The target was the microcin J25-processing protein McjB C-terminal domain-containing protein, from bacteria.

Target sequence: MPGRRASRARALAVRRDGAGMRHRAPDWAFLLASSDAPEPPPVSMPLRARAAVHAARALWMLRKHGWGPAHRYLQQLRPVSGSDRYTALPPPVAIRLARQEILWSQLVLRILEPNGLCLPRSFSLAVYLSALGLPCEVTVARELCSSNPEYSFHSWAELHGEVLNDTAAVKQGFKVLQRVSAHALAARGGSTHPAQR

Starting nanobody, numbered sequentially along its chain: QVQLQESGGGLVQPGGSLRLSCAASGSDLGNYIMGWYRQVPGKERELVATILSEGLTDFADSARGRFTISRGNAKNTVYLQMNNLKPEDTAVYYCWSRNIFGPDGATWGQGTQVTVSS

Structure prediction before any mutation:
Amino acid sequence: MPGRRASRARALAVRRDGAGMRHRAPDWAFLLASSDAPEPPPVSMPLRARAAVHAARALWMLRKHGWGPAHRYLQQLRPVSGSDRYTALPPPVAIRLARQEILWSQLVLRILEPNGLCLPRSFSLAVYLSALGLPCEVTVARELCSSNPEYSFHSWAELHGEVLNDTAAVKQGFKVLQRVSAHALAARGGSTHPAQR
Amino acid sequence: QVQLQESGGGLVQPGGSLRLSCAASGSDLGNYIMGWYRQVPGKERELVATILSEGLTDFADSARGRFTISRGNAKNTVYLQMNNLKPEDTAVYYCWSRNIFGPDGATWGQGTQVTVSS
């Protein structure tokens, strides 16, 4: 469509900048979608609603009781009924689904904690995805080198080793302090005994 | 805005102990990341200890095993217990905080001097 900006720069901006995507939720992760990965199964609105309720509950727990009790909510979370088909997805398909679903988790966050920093953001996403049966993990970390001591903690969400709501570079610049995931989902990947840390 | 006040600094002999306190006013600290930094004149501030929640803490290598960090029952005070102090622990110690939910930046205390000397 022409408009006066039908240039090739618009295509590059969409691929790299995401400028045309500013008004939507932070969908910068669309650049990571694989054209080779199969389309994941759709998620019904009732399933999304139930996952969203868990994300809202988790954020309420975090605000009311702090991180100690809140992270145990994720650890003890069981996937909602009807989500079994998502727990067995191959990793590329699961990651594609997770990135598509970020917008729904972010809606909960923007309504309940619009100014939330990295921890509320990554926690609500991990709870939402875990409720859908995706084994998403919250990583809490400390910056290794910083010229600004005010930003010493960071948190992000991972699925199958992929960072979902930040750049992959965060894995190199931080010392991991804690990883939190739902026990019910960790058991699907094999022995849980070594993973119980 | 949260305002932070450190106390508990002073002069101590090597091997001694001090307990630093950081009292906050203006809000519940349960939603804050809290920590202690220290600064030797002419050097950048360095992390000493940080706490997000009970059981999620971190320490600089020089402090690990000798220092502990905790929150008071009312969540308005953070403590740094420093044991087996060494001359290289001599610095100005700053309390630091940031709300995990709010847009506010980090808040720093005024600092308290710790001097370890015979």

The structures and every effect on binding described here were computed, not measured.

## Round 1: I33V

Ile33, in the nanobody's CDR1, packed against the target's Phe153, and I33V shortened it by one carbon. Predicted binding was about the same, so the starting design remained the running best. Valine still reached the ring, which suggests that the extra carbon was dispensable.

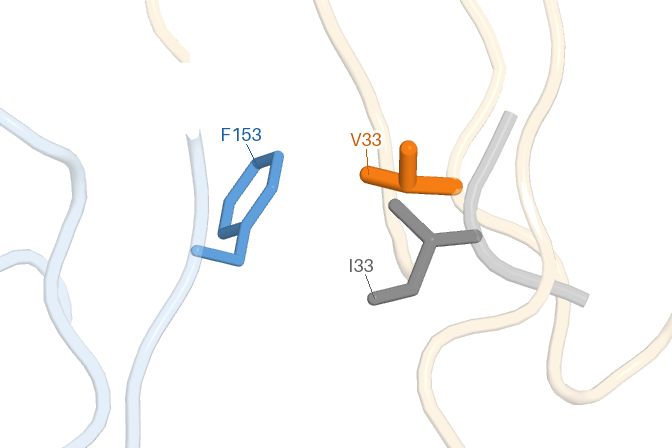
I33V beside the target's Phe153, with the old side chain in gray, the new one in orange and target residues in blue. Only one of the repeated predictions is pictured each time, with dashes for its possible hydrogen bonds; the text counts only contacts that most of the models share.

## Round 2: G55D

G55D placed an acidic side chain in CDR2, where Gly55 had made no consistent contact with the target. The edit was predicted to strengthen binding, and this design became the running best.

Asp55 packed against the target's His71 and formed a salt bridge with its Arg72. Next door, the binder's Leu56 gained packing against the target's Trp67 and Val140. The likely explanation is that the carboxylate paired with a positive charge that glycine could not use, and helped seat the loop. This outweighed any cost from the binder's Arg64 now lying near the target's like-charged Arg142.

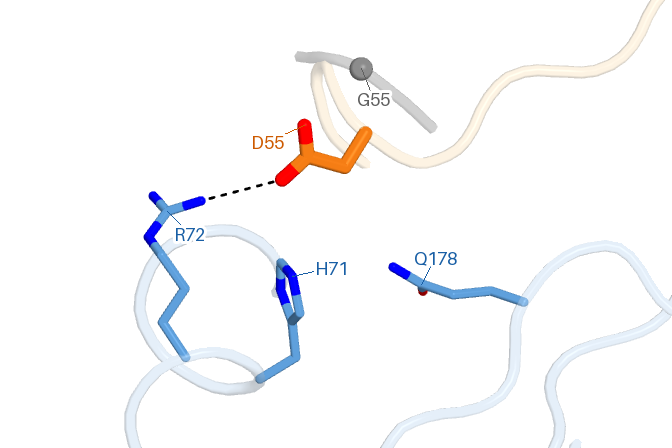
G55D with the target's His71, Arg72 and Gln178.

## Round 3: G102S/D104R

Both edits fell in CDR3, where Gly102 grazed the target's Asn115 and Leu117 and Asp104 had no lasting contact. Together they left predicted affinity essentially unchanged and were not kept. Ser102 only brushed Leu117, and Arg104 found no steady partner, so the charge reversal probably lay too far out to matter.

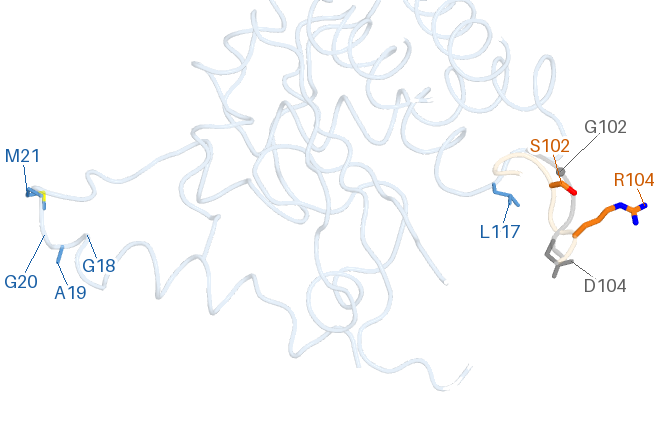
G102S/D104R with the target's Gly18 to Met21 and Leu117.

## Round 4: I33L

I33L moved the branch point of the binder side chain resting on the target's Phe153. The calculation had no real preference, and isoleucine stayed. Leucine also packed on the ring, although the binder's Thr50 lost its own contact with it. With valine tolerated too, position 33 seemed to accept aliphatic side chains of several shapes.

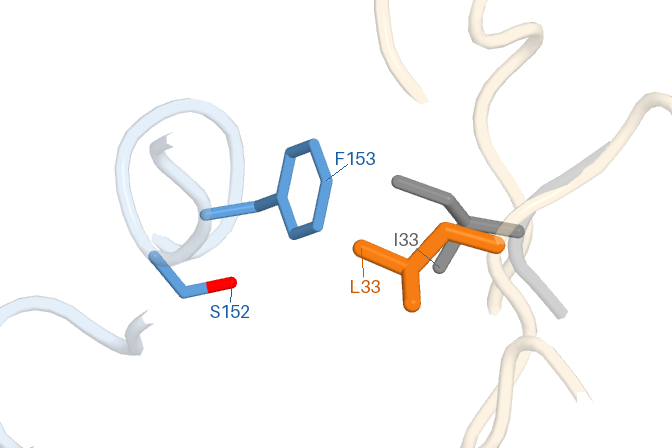
I33L with the target's Ser152 and Phe153.

## Round 5: L56I

Leu56 in CDR2 lay against the target's Trp67, Val140, Leu177 and Gln178, and L56I exchanged it for its isomer. Predicted binding was weaker, so the running best kept leucine.

Ile56 held on to Leu177 and Gln178 but lost Trp67 and Val140. The nanobody shifted on the target, and its Asp58 stopped packing against Leu177. Isoleucine is about as hydrophobic as leucine but branches closer to the backbone, so the likely problem was shape: it could not span this patch in the same way.

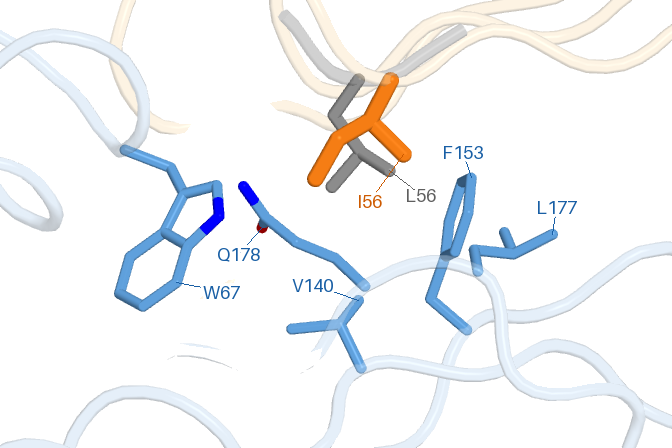
L56I among the target's Trp67, Val140, Phe153, Leu177 and Gln178.

## Round 6: G102S

G102S was now tried alone, at the CDR3 glycine that skimmed the target's Asn115 and Leu117. It was predicted to be harmless but no help, and was set aside. Serine again barely reached Leu117. Elsewhere, the binder's Tyr37, Leu47 and Thr50 engaged the target's Tyr151 while Thr50 left Phe153, a rearrangement that apparently brought no net benefit.

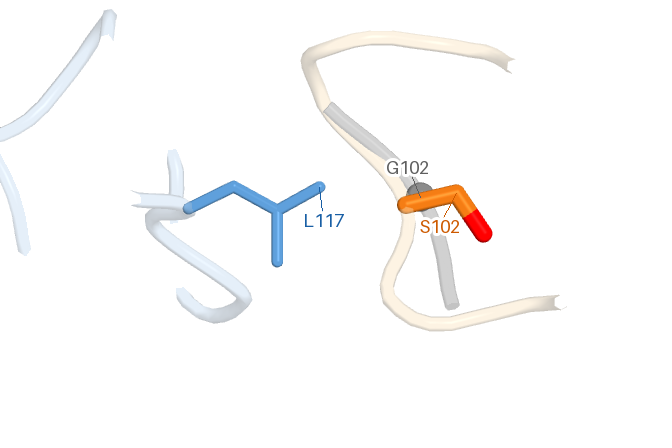
G102S near the target's Leu117.

## Round 7: D104E

D104E lengthened a CDR3 side chain that had no steady target contact, while preserving its charge. Predicted affinity did not move appreciably, and aspartate was retained. Glutamate found no partner either, so the extra reach presumably led nowhere useful.

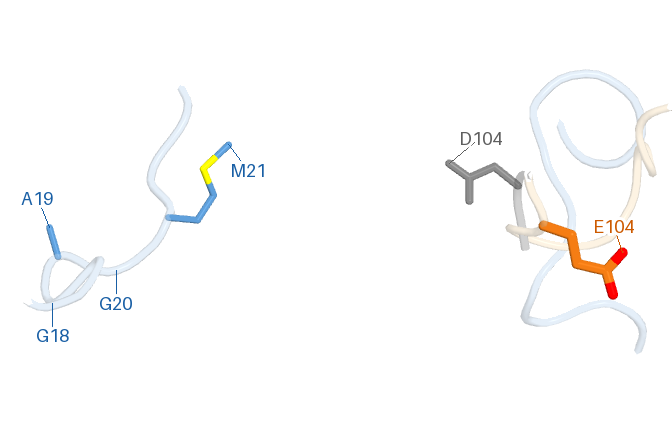
D104E with the target's Gly18, Ala19, Gly20 and Met21.

## Round 8: T57I

Thr57 sat in CDR2 without engaging the target, and T57I made it more hydrophobic while keeping a branch next to the backbone. The edit was neither favored nor disfavored by the calculation and was dropped. Ile57 also stayed clear of the target, leaving its added hydrophobic surface with no evident use.

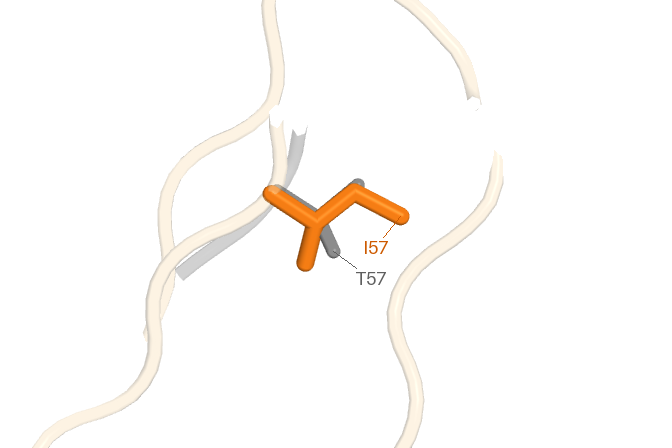
T57I, with no target residue close enough to be drawn.

## Round 9: R98K/G105L

Arg98 and Gly105, both in CDR3, each made only glancing contact with the target's Glu150. With R98K/G105L, predicted binding was much as before, and the running best stood. Lys98 had no steady contact, and Leu105 merely grazed Glu150. A large nonpolar side chain probably had little to gain beside a carboxylate.

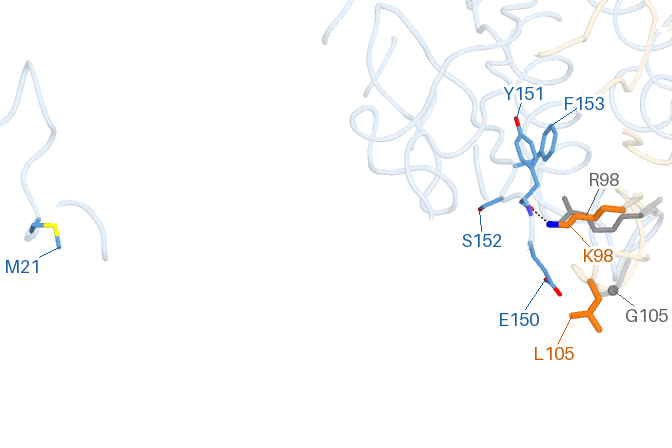
R98K/G105L with the target's Met21 and Glu150 to Phe153.

## Round 10: R98K/A106G

Here R98K was paired with A106G, which removed a methyl group from the binder; both old residues lightly touched the target's Glu150. The pair was predicted to be neutral and was not carried forward. Lys98 brushed the target's Leu117 and Glu150, and Gly106 stayed just within reach of Glu150. Loose contacts had been traded for loose contacts, which may explain the indifference.

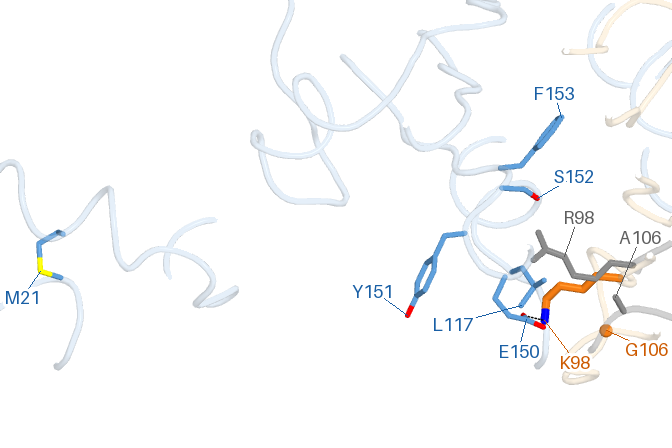
R98K/A106G with the target's Met21, Leu117 and Glu150 to Phe153.

## Round 11: G30M/S53N

Gly30 in CDR1 skirted the target's Gly66 and Trp67, while Ser53 in CDR2 packed on Trp67. Replacing them with methionine and asparagine left predicted affinity about level, and neither edit was kept.

Met30 lay along the target's Lys64, His65 and Gly66, whereas Asn53 made only light contact with Trp67, Gly68 and His71. A gain at one position may have offset a loss at the other, but the edits were not tested separately.

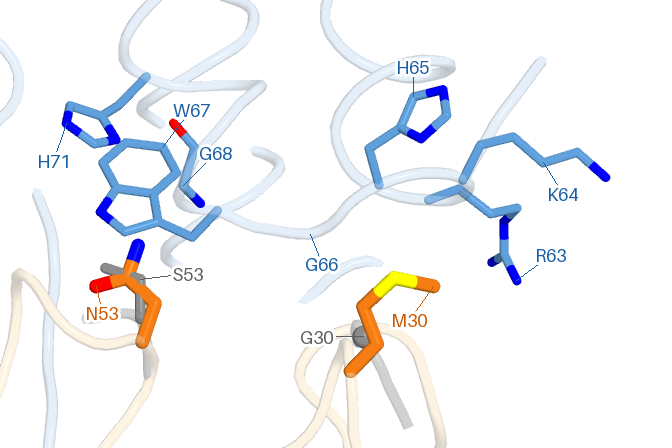
G30M/S53N along the target's Arg63 to Gly68 and His71.

## Round 12: A106V

A106V enlarged the CDR3 alanine that just reached the target's Glu150. The calculation treated the two residues about equally, so alanine stayed. Val106 did pack against the target's Pro149 and Glu150, and the binder's Phe101 gained a backbone hydrogen bond with the target's Gly116. Why these additions brought no predicted gain was not clear from the contacts.

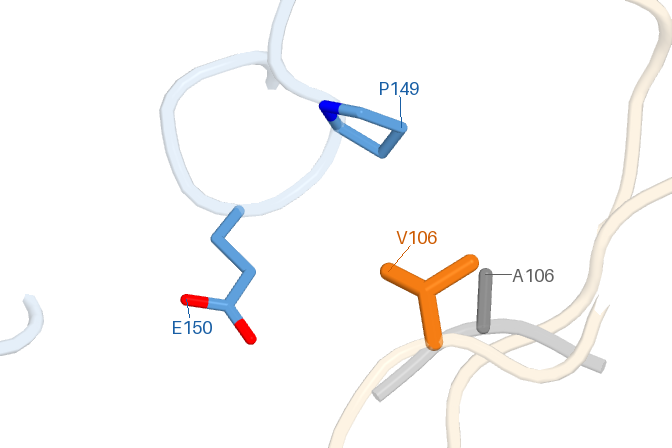
A106V beside the target's Pro149 and Glu150.

## Round 13: T50S

Thr50 in CDR2 packed on the target's Phe153, and T50S removed its methyl group. This was predicted to be harmless, though it offered no advantage and was not adopted. Serine maintained the contact, and the binder's Asp55 picked up a hydrogen bond to the target's His71. The methyl therefore seemed unnecessary for meeting the ring.

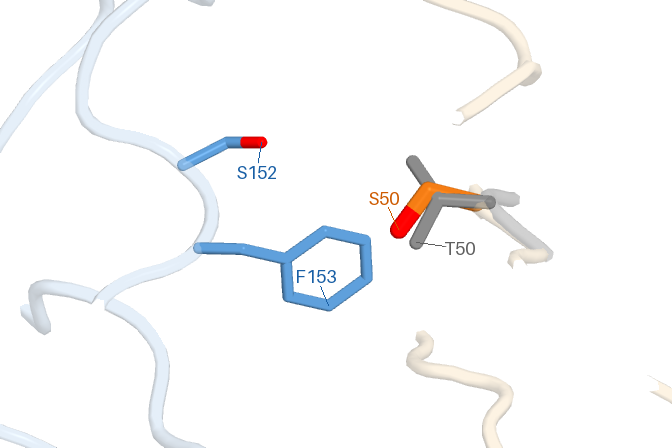
T50S with the target's Ser152 and Phe153.

## Round 14: N31R/W96D

Asn31 in CDR1 packed against the target's Arg63 and hydrogen-bonded to its backbone, while Trp96 in CDR3 barely met the target's Ser152. N31R/W96D put charges at both binder positions. Predicted binding was neither clearly stronger nor weaker, and the running best was unchanged.

Arg31 lost the hydrogen bond and brought its positive charge close to Arg63, and Asp96 had no steady contact. As the binding pose moved, the binder's Leu56 came off the target's Trp67, but its Ile100 gained the target's Leu119 and Pro120. That new packing may have compensated for the losses.

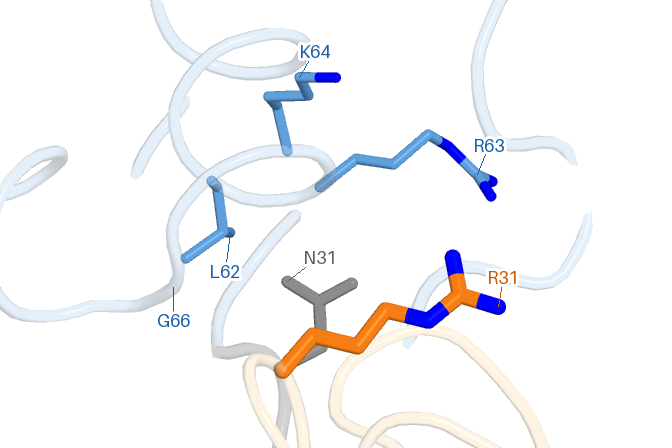
N31R with the target's Leu62, Arg63, Lys64 and Gly66.

## Round 15: I100M

Ile100 in CDR3 rested on the target's Leu62, and I100M substituted a longer, more flexible side chain. Predicted affinity was similar, and isoleucine was kept. Met100 packed on the same leucine and made a backbone hydrogen bond with the target's Leu117. Either nonpolar side chain appeared able to cover this spot.

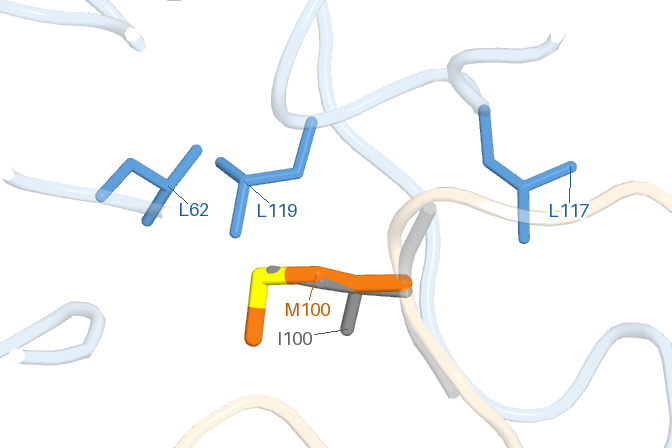
I100M with the target's Leu62, Leu117 and Leu119.

## Round 16: D104R

D104R, this time alone, reversed the charge of the binder's Asp104, which had no regular partner on the target. The edit made no real difference to predicted binding and was discarded. Arginine remained unengaged, as glutamate had, suggesting that the target was insensitive to charge here.

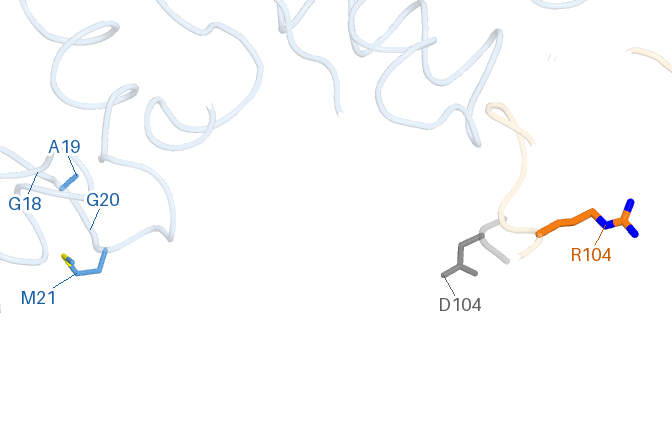
D104R with the target's Gly18 to Met21.

## Round 17: D28F/N99S

Asp28 in CDR1 lightly touched the target's Lys64, and Asn99 in CDR3 did the same with the target's Leu117. D28F/N99S made the first aromatic and the second smaller. The pair was favored by the calculation, and both edits entered the running best.

Phe28 and Ser99 still only grazed those same residues, and the binder's Asn31 lost its packing on Arg63, so the contacts did not explain the gain. A phenyl ring can lie along the aliphatic stem of a lysine, and serine might suit the loop's conformation, but neither edit can be credited alone.

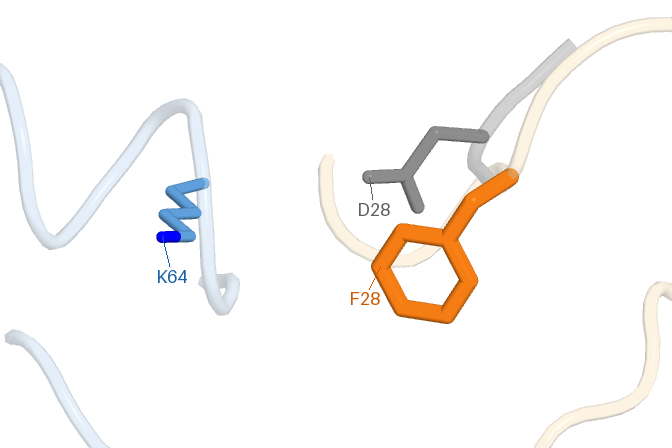
D28F near the target's Lys64.

## Round 18: T57L

T57L introduced leucine at the CDR2 threonine that had no stable contact with the target. Predicted affinity was higher, and the edit was carried forward.

Leu57 itself stayed out of contact. The new interactions were in CDR3, where Trp96 packed on the target's Ser152 and Arg98 formed a salt bridge with the target's Glu150. The effect was presumably indirect, perhaps a small change in how the nanobody sat. Hydrophobicity alone was an unlikely explanation, since isoleucine had been neutral here, although that was before D28F/N99S.

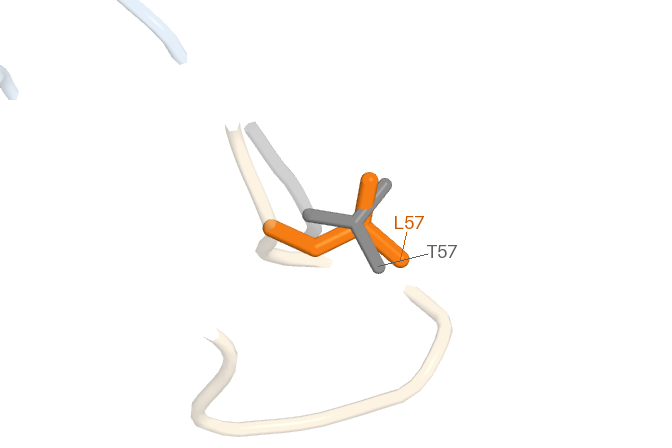
T57L, with no target residue near enough to be shown.

## The resulting design

The best design overall carried D28F/G55D/T57L/N99S. Its predicted binding was far stronger than that of the starting nanobody, with moderate confidence in the modelled interface.

Final sequence: QVQLQESGGGLVQPGGSLRLSCAASGSFLGNYIMGWYRQVPGKERELVATILSEDLLDFADSARGRFTISRGNAKNTVYLQMNNLKPEDTAVYYCWSRSIFGPDGATWGQGTQVTVSS

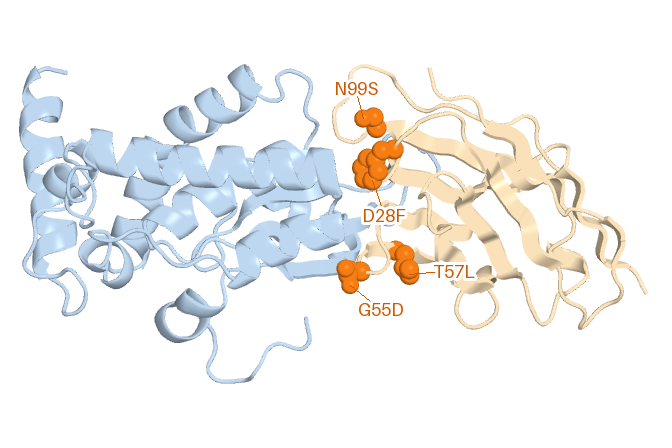
The whole final complex, with the target in pale blue, the binder in pale orange and the side chains that differ from the start as orange spheres.

## What the predictions favor

The predictions favored a CDR2 with acidic residues flanking a well-fitted hydrophobic one. The binder's Asp55 paired with the target's Arg72, and its Asp58, never varied, paired with Arg142 and Lys175. Between them, Leu56 covered the target's Trp67, Val140, Phe153 and Leu177, with the binder's Leu52 and Ser53 also against Trp67.

In CDR3, nonpolar Ile100 and aromatic Phe101 covered the target's surface around Leu62 and Pro120, and methionine was tolerated at 100. The binder's Arg98 met the target's Glu150, while its Tyr37, Trp96 and Trp108 packed on Pro149. The target's Phe153 accepted valine, leucine or isoleucine at binder position 33, and serine or threonine at 50.

The calculation also preferred leucine at binder position 57, apparently indirectly, and Phe28 with Ser99 as a pair; in the final model, Phe28 packed on the target's Lys64 and His65. Changes at binder positions 102 and 104 to 106 offered no predicted benefit. The edit to avoid was isoleucine at 56, where the target appeared to need leucine's shape as well as its hydrophobicity.